A surface that mixes exposed tryptophan and histidine rings with acidic and basic side chains poses a double problem: a binder must cover the rings while leaving no buried charge without a partner. Such a surface was presented here to an antibody Fv by a DUF5348 domain-containing protein from Verrucomicrobiae. Every structure and outcome below reflects a computational prediction of the interface, and none was measured at the bench.

Target sequence: MNRKRLKRRNFSFMWDELIHLDDGSLWRLADPEGSHHDVTWWQSGESVDLERHGAGLVLHNRERREDVPIVAAVEPKLELAA

Starting Fv: VH: DVQLQESGPSLVKPSQTLSLTCSVTGDSVSHLVWSWIRKFPGNRLEYMGYVNPSGKINYNPSLKSRISITRDTSKNQYYLDLNSVTTEDTATYYCANKKYKYWGQGTLVTVSA VL: DIVLTQSPATLSVTPGNSVSLSCRASQSINQQFHWYQQKSHESPRLLIKAAYLLVSGIPSRFSGSGSGTDFTLSINSVETEDFGMYFCQQSSHSLLTFGGGTKLEIK

Modelled complex:
């Protein structure tokens, strides 16, 4: 599989399938049923690589050797109060 | 399927080292996170520690001065050493992995003079 | 340390009735939270992962809900095989902790 490391960052936390890295970047799980549970065990400060795997993006946790498919987060529009 | 099996002595004297082995089949000990958990009399569970594939260790701070977790990839085993045991270390010891989907059967270790 | 407080400590139920088990965290842990069942003479069994995800092979009468600090395990129409201990566990903090357990017993 063709893999290319793009950036190295630290995991900060995940909230509602939205992953926050230490540089402020936001990433959404591409396969939440397959990867959500794994990320619920990641700890703040663990080293991750943002990688391209073919046409897709992956966060690679270097400490756990776990790959999590991701997409760039598009900030959801704030829903107006009814 | 992954299978885990604890082995080691069932009786250890106070002040000695408790040494346990977890034998793994169905997956590689070098490729996953491997953990030790224990259950005290009275049903309290305690996380003890784990080793990452990178070799990085995480230990429960209350055990940090006494605990060692190591692995042997050629035997596909990982180990728990707990030094200077007291009767308060009497518990059933479990190996576990894949975010605790897989558990060994547990081994009761009694610490008694 | 994140303390998980399970309530009630013991829950007596007649088979066929539904129950809810509570676990409260001392600080917010989002959905970094898991439920286990342990029957007599068995190893713990993962039931619910990430607060709400049912593990493959676990009966659909089990469900989990909650986030932040308040979490609930629900069992719809309890069966005789469901009696035993239930533990919650958090993975949000590097010191992983379990709740003290709820014993589910026949009424």
């Amino acid at each position: 599989m063709n893999r290319k490391r793009l950036k190295r960052r630290n995991f900060s936390f995940m909230w509602d399938e939205l992953i926050h890295l230490d540089d402020g970047s936001l990433w959404r799980l591409a396969d939440p049923e397959g990867s959500h549970h794994d990320v619920t065990w990641w700890q703040s400060g663990e080293s991750v690589d943002l990688e391209r795997h073919g046409a897709g993006l992956v966060l690679h946790n270097r400490e756990r050797r776990e790959d999590v498919p991701i997409v760039a987060a598009v900030e959801p529009k704030l829903e107006l109060a009814a | 399927d992954v299978q885990l099996q604890e082995s080691g002595p069932s009786l250890v004297k106070p002040s000695q080292t408790l040494s346990l082995t977890c034998s793994v089949t169905g997956d590689s000990v070098s490729h996953l996170v491997w953990s030790w958990i224990r259950k005290f009399p009275g049903n309290r569970l305690e996380y003890m520690g784990y080793v990452n594939p990178s070799g990085k260790i995480n230990y429960n701070p209350s055990l940090k001065s006494r605990i060692s977790i190591t692995r042997d990839t050629s035997k596909n085993q990982y180990y728990l050493d707990l030094n200077s045991v007291t009767t308060e270390d009497t518990a059933t010891y479990y190996c576990a992995n894949k975010k605790y989907k897989y558990w060994g059967q547990g081994t009761l270790v009694t610490v008694s003079a | 340390d994140i303390v998980l407080t399970q309530s009630p400590a013991t829950l007596s139920v007649t088979p066929g009735n539904s129950v809810s088990l509570s676990c409260r965290a001392s600080q917010s842990i989002n959905q970094q939270f898991h439920w286990y069942q342990q029957k007599s003479h068995e190893s713990p069994r993962l039931l619910i992962k990430a607060a709400y995800l049912l593990v493959s092979g676990i009966p659909s009468r089990f469900s989990g809900s909650g986030s932040g600090t308040d979490f609930t395990l629900s069992i719809n129409s309890v069966e005789t095989e469901d009696f035993g201990m239930y533990f919650c566990q958090q993975s949000s903090h590097s010191l992983l902790t379990f709740g003290g357990g709820t014993k589910l017993e026949i009424k």

Numbering runs sequentially along each chain. Antibody residues are marked heavy or light, and all others belong to the target. Each mutant was compared with the parent, the best design up to that point.

## Light Gln32 to Asn

In CDR-L1, light Gln32, which packed against Thr40 and hydrogen-bonded to its backbone, was shortened to Asn. The calculation favored the mutant, and it became the parent. Asn kept the packing but lost the hydrogen bond, so the contacts did not explain the gain.

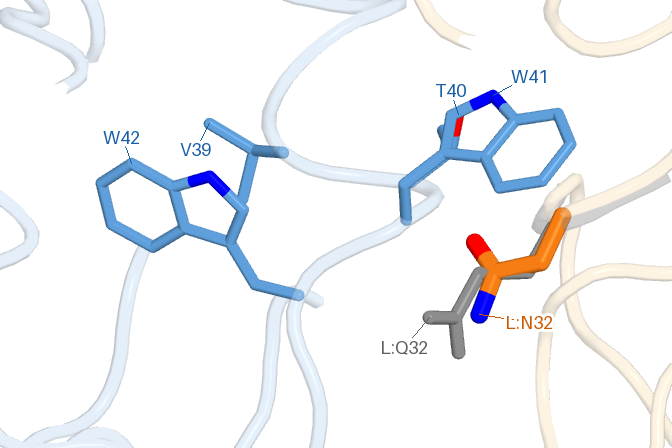
Light Gln32 to Asn beside Thr40 and Trp41, with the old side chain gray, the new one orange and target residues blue. Throughout, dashed lines are the polar contacts of just the one model drawn; a bond that most other predictions lack is treated as absent in the text.

## Light Asn32 to Arg

Light Asn32, resting on Thr40, was next changed to Arg. This mutant scored far below the parent and could not be placed confidently on the target. A long, charged side chain was probably too much for a space suited to a small amide.

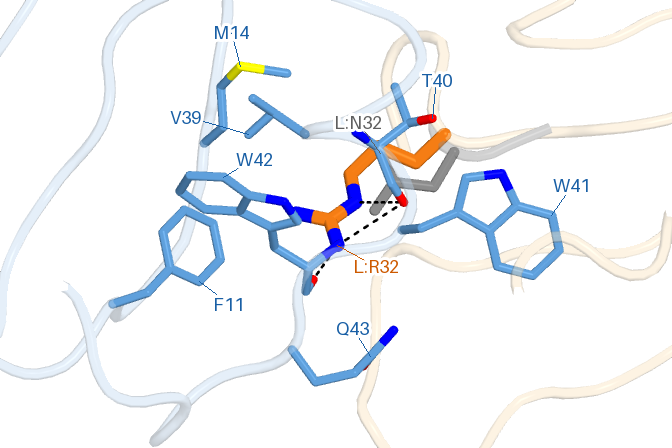
Light Asn32 to Arg, with Met14, Thr40, Trp41 and Gln43.

## Heavy Tyr100 to Phe

Heavy Tyr100 in CDR-H3, which had no consistent target contact in the parent, was mutated to Phe. The mutant was predicted to bind more tightly and was carried forward. Phe packed on Trp41, suggesting that the ring settled more readily against the indole without its hydroxyl.

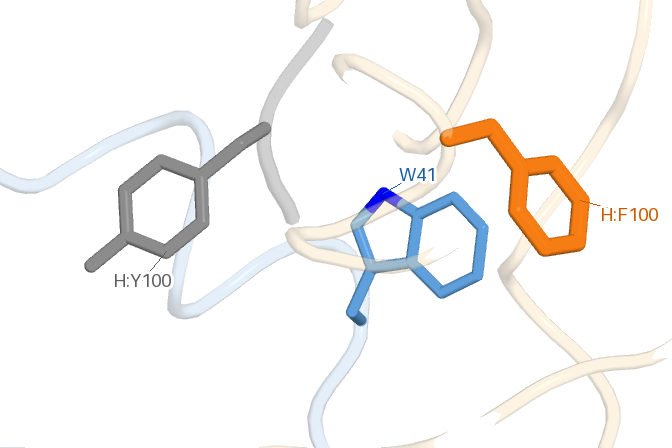
Heavy Tyr100 to Phe near Trp41, with the old binder laid onto the new pose.

## Heavy Pro53 to Lys and light Ser91 to Glu

Heavy Pro53 to Lys was combined with light Ser91 to Glu. The proline, in CDR-H2, lay against Arg64 and Arg65 and made a backbone hydrogen bond to Arg65; the serine, in CDR-L3, touched Trp41 and hydrogen-bonded to Thr40 and Gln43. The pair was strongly disfavored, and no reliable binding geometry emerged. Lys may have been repelled by the arginines, or Glu buried beside Trp41, but the two effects could not be separated.

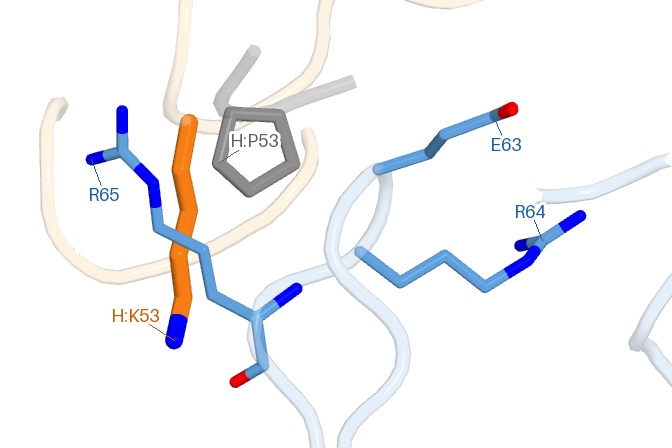
Heavy Pro53 to Lys near Glu63, Arg64 and Arg65, with the mutant laid onto the parent's pose.

## Heavy Phe100 to His

Heavy Phe100, packed on Trp41, was exchanged for His. The two scored about level, and Phe was retained. His also lay against Trp41, although light Ala50 lost contact with His36. Either compact ring appeared to serve.

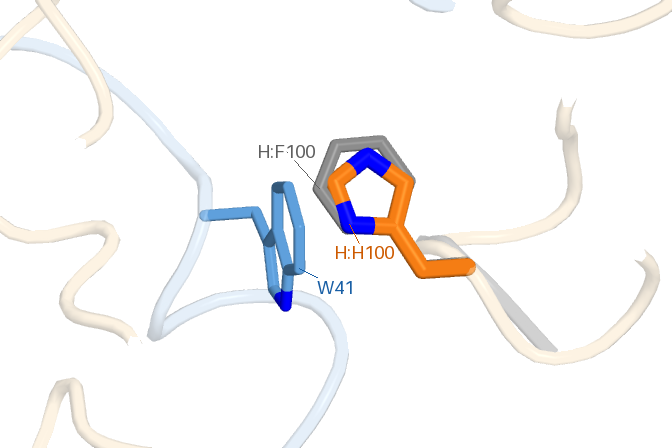
Heavy Phe100 to His beside Trp41.

## Heavy Pro53 to Ala

Heavy Pro53, which bridged Arg64 and Arg65, was reduced to Ala. By the model, this mutant was less likely to bind. Ala reached only Arg65, heavy Tyr50 lost its hydrogen bond to Arg64, and heavy Ser54 let go of Glu63. The proline ring probably both supplied surface and held the loop in shape.

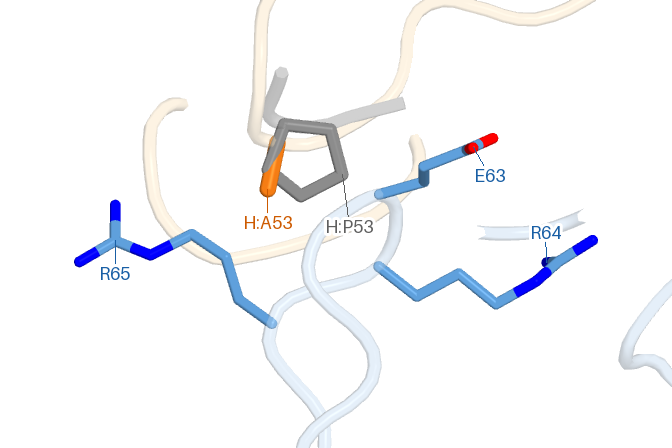
Heavy Pro53 to Ala, with Glu63, Arg64 and Arg65.

## Heavy Lys99 to Arg

Heavy Lys99 in CDR-H3, which formed salt bridges with Asp38 and Glu66 and packed on His37 and Trp41, was replaced by Arg. The mutation was computed to be unfavorable. Arg kept all these contacts, while light Ala50 left His37 and light Leu53 met His36. The broader guanidinium may have fitted less well, though the contacts offered no clear explanation.

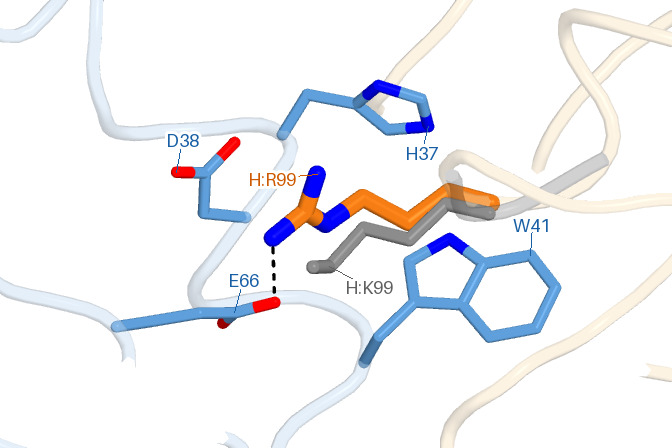
Heavy Lys99 to Arg among His37, Asp38, Trp41 and Glu66.

## Heavy Pro53 to Glu

Heavy Pro53, against Arg64 and Arg65, was changed to Glu. The mutant was predicted to bind much more weakly. Glu formed a salt bridge with Arg65, but the packing on Arg64 disappeared, as did the hydrogen bonds from heavy Tyr50 to Arg64 and heavy Ser54 to Glu63. The ion pair apparently could not repay the disturbance to the loop.

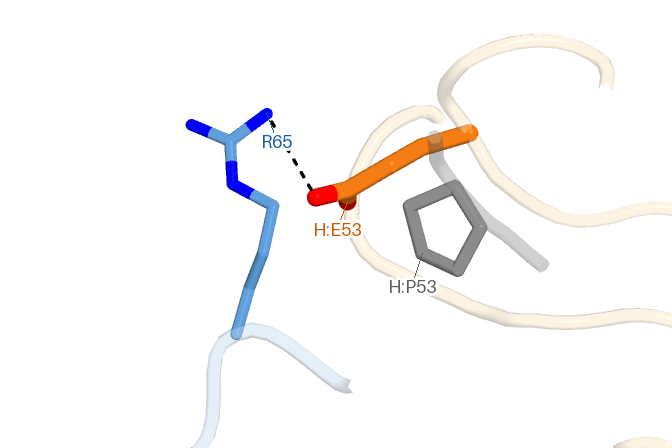
Heavy Pro53 to Glu near Arg65, with the old binder laid onto the new pose.

## Heavy Ser54 to Lys

Heavy Ser54 in CDR-H2, which packed on Glu63 and shared a backbone hydrogen bond with it, was mutated to Lys. The calculation disfavored this mutant. Both contacts were lost and Lys lay near Arg62, where repulsion probably added to the cost. Heavy Asn52 gained a hydrogen bond to the Glu63 backbone, but heavy Tyr50 lost its bond to Arg64.

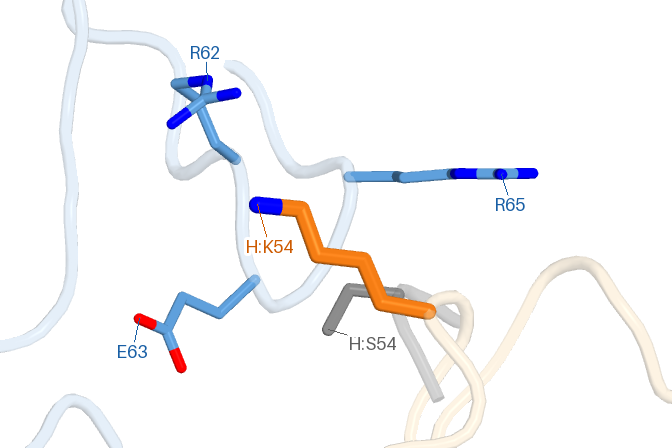
Heavy Ser54 to Lys, with Arg62, Glu63 and Arg65.

## Heavy Pro53 to Leu and light Ser92 to Thr

Heavy Pro53 to Leu, at the contact with Arg64 and Arg65, accompanied light Ser92 to Thr, at a CDR-L3 position that only grazed Thr40 and Gln43. The double mutant scored far below the parent, and its placement was uncertain. Earlier results made loss of the proline the likelier cause, although Thr was not tested alone.

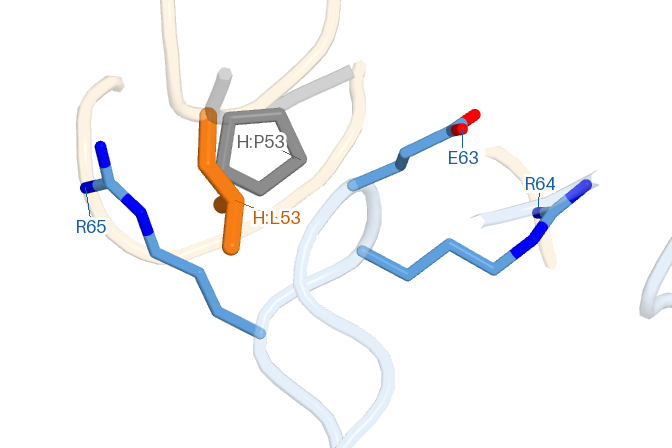
Heavy Pro53 to Leu near Glu63, Arg64 and Arg65, with the mutant laid onto the parent's pose.

## Light Ser94 to Arg

Light Ser94 in CDR-L3, hydrogen-bonded through its backbone to Gln43, became Arg. The prediction was essentially unchanged, and Ser was kept. The bond survived, as might be expected of one that needs no particular side chain.

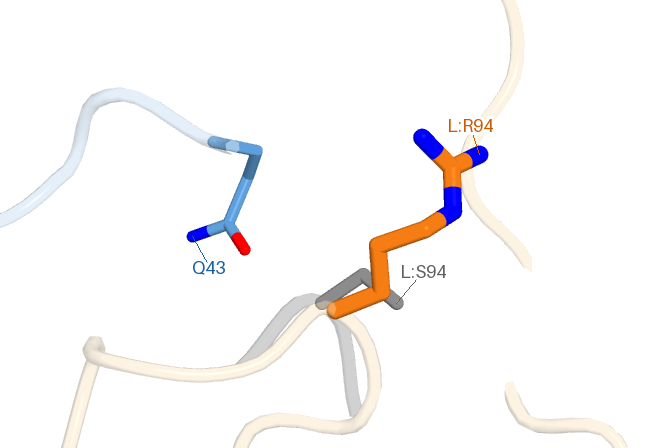
Light Ser94 to Arg beside Gln43.

## Light Ser92 to Phe

Light Ser92, in only glancing contact with Thr40 and Gln43, was enlarged to Phe. This mutation was computed to be favorable and entered the parent. The ring reached Trp15 and light Asn32 gained a hydrogen bond to the Thr40 backbone, while heavy Lys56 stopped packing on Glu63. Covering a second tryptophan was the likely benefit.

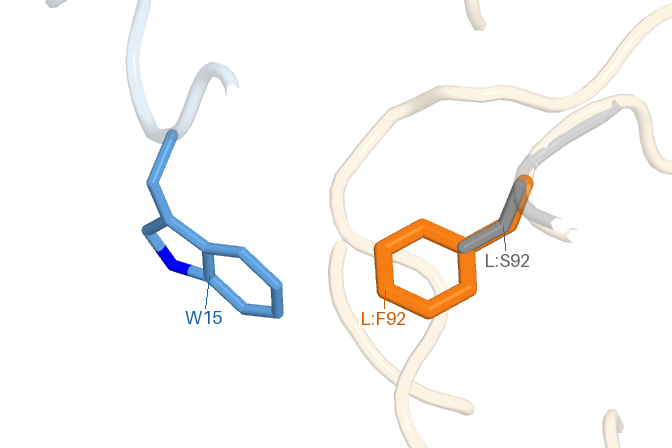
Light Ser92 to Phe beside Trp15.

## Heavy Pro53 to Ala in the new parent

Heavy Pro53, still against Arg64 and Arg65, was again mutated to Ala. The mutant scored below the parent. As before, Ala touched only Arg65 and heavy Ser54 lost its packing on Glu63, supporting a local role for the proline.

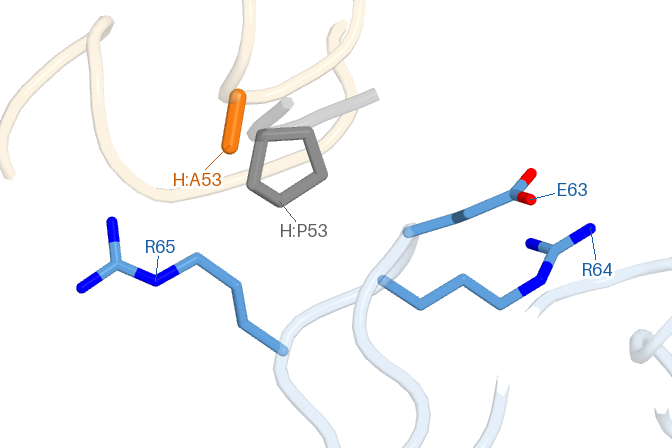
Heavy Pro53 to Ala in the new parent, with Glu63, Arg64 and Arg65.

## Heavy Asn52 to Tyr and light Leu95 to Pro

Heavy Asn52 to Tyr altered a CDR-H2 residue that packed on Glu63, and light Leu95 to Pro altered a CDR-L3 residue with no lasting target contact. The model judged the double mutant more likely to bind, and both mutations were kept. Tyr hydrogen-bonded to Glu46 and packed on Glu46, Glu63 and Arg64, and heavy Ser54 added a hydrogen bond to Glu63. Light Tyr52, a separate residue, lost its bond to Glu17. The new tyrosine's reach offered one explanation, but Pro, though still away from the target, might have helped by stiffening its loop.

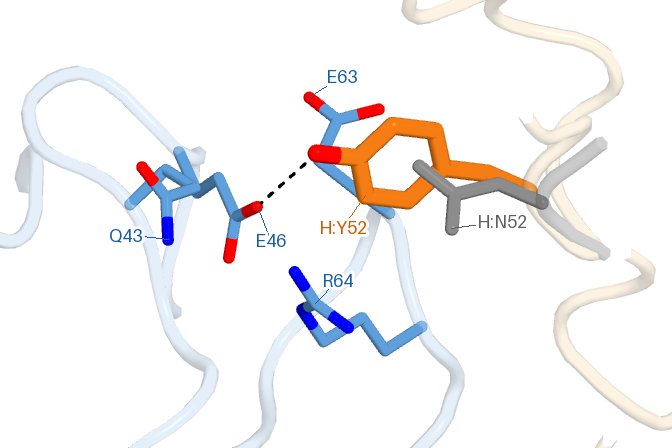
Heavy Asn52 to Tyr, with Glu46, Glu63 and Arg64.

## Heavy Lys99 to Tyr

Heavy Lys99, paired with Asp38 and Glu66 but also close to Arg64, was changed to Tyr. The calculation strongly disfavored the mutant. Hydrogen bonds replaced both salt bridges, although packing on His37 and Trp41 persisted and heavy Lys98 paired with Glu66. A bulky neutral ring was presumably a poor partner for two carboxylates.

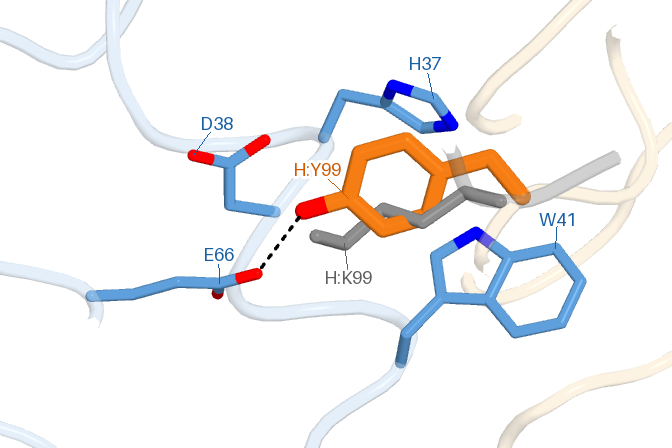
Heavy Lys99 to Tyr among His37, Asp38, Trp41 and Glu66.

## Heavy Ser30 to Leu

Heavy Ser30 in CDR-H1, whose backbone hydrogen-bonded to Arg65, was replaced by Leu. The mutant scored about the same and was not adopted. Leu preserved the bond and added no contact, so the side chain seemed to matter little.

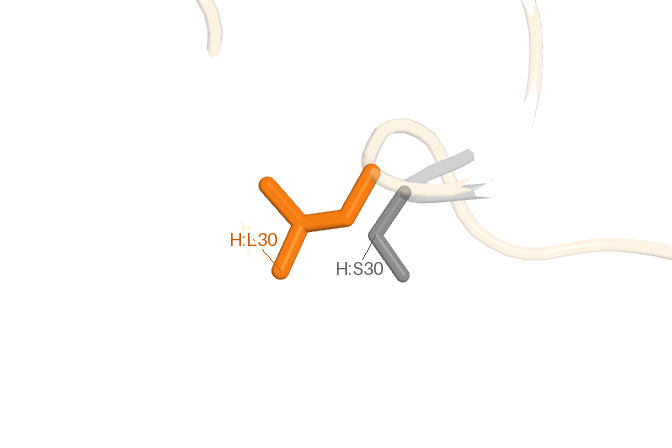
Heavy Ser30 to Leu, with no target residue near enough to be drawn.

## Heavy Lys99 to Gln

Heavy Lys99, the partner of Asp38 and Glu66, was mutated to Gln. Weaker binding was predicted. Gln packed on His37 and Trp41 and hydrogen-bonded to Asp38, leaving Glu66 to heavy Lys98. Loss of charge probably contributed, though the Arg mutant had shown that charge alone was insufficient.

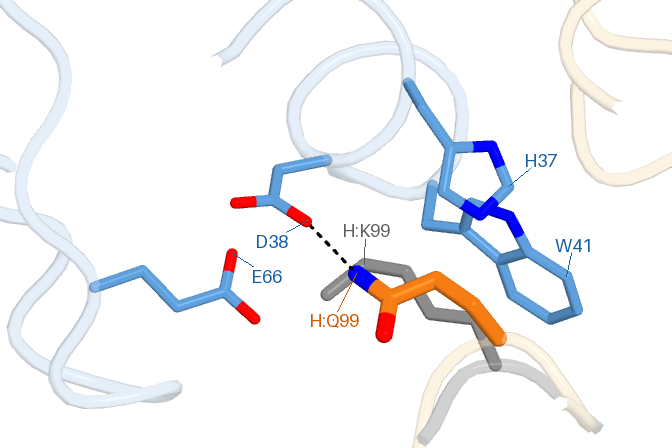
Heavy Lys99 to Gln among His37, Asp38, Trp41 and Glu66.

## Heavy His31 to Ser and light Leu53 to Ile

Heavy His31 to Ser in CDR-H1 was paired with light Leu53 to Ile in CDR-L2; the old residues merely brushed Arg64 and His37, respectively. The calculation showed no real preference, and the parent stood. Ser made no persistent contact and Ile only skimmed His36, consistent with both lying at the rim.

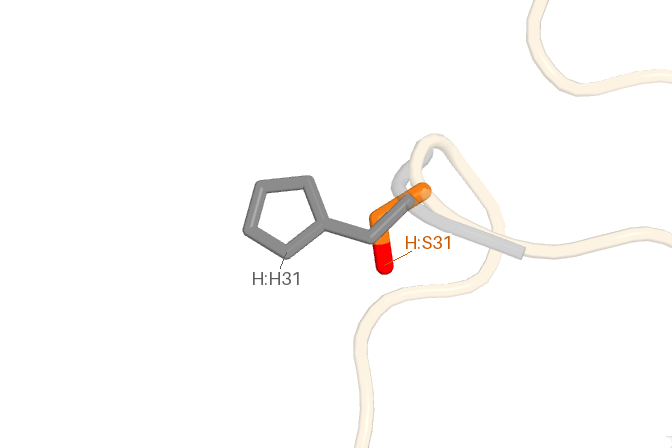
Heavy His31 to Ser, with no target residue near enough to be drawn.

## The resulting interface

The best design carried light Gln32 to Asn, Ser92 to Phe and Leu95 to Pro, together with heavy Asn52 to Tyr and Tyr100 to Phe. It scored far above the starting Fv, and its interface was predicted with confidence.

Final Fv: VH: DVQLQESGPSLVKPSQTLSLTCSVTGDSVSHLVWSWIRKFPGNRLEYMGYVYPSGKINYNPSLKSRISITRDTSKNQYYLDLNSVTTEDTATYYCANKKFKYWGQGTLVTVSA VL: DIVLTQSPATLSVTPGNSVSLSCRASQSINQNFHWYQQKSHESPRLLIKAAYLLVSGIPSRFSGSGSGTDFTLSINSVETEDFGMYFCQQSFHSPLTFGGGTKLEIK

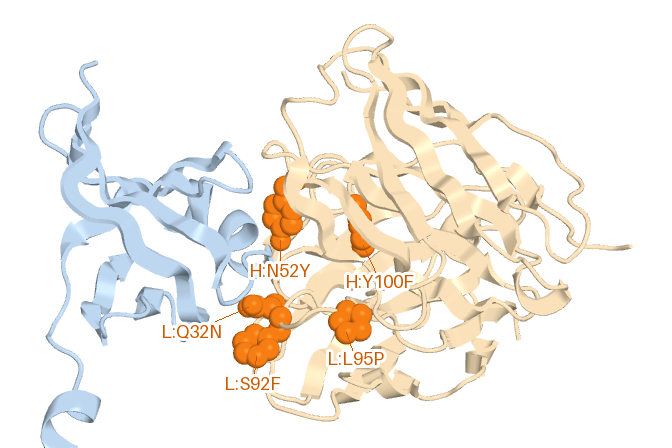
The final complex, with the target pale blue, the binder pale orange and side chains that differ from the start as orange spheres.

The predictions favored a binder that enclosed Trp41, using Phe or His at heavy 100 alongside light His34, Gln89, Ser91 and Leu96. They also favored an aromatic ring at light 92 to cover Trp15, and a short amide at light 32 beside Thr40. Asp38 and Glu66 were best met by Lys at heavy 99. The stretch from Glu63 to Arg65 suited Pro at heavy 53 and Ser at heavy 54, with Tyr at heavy 52 reaching Glu46, although that tyrosine was tested only together with light Pro95.

Heavy 30 and light 94, which bonded through their backbones, tolerated the larger side chains tried. The calculations argued against Arg at light 32, Lys at heavy 54, and every tested replacement of heavy Pro53 or Lys99, even those that made or preserved a salt bridge.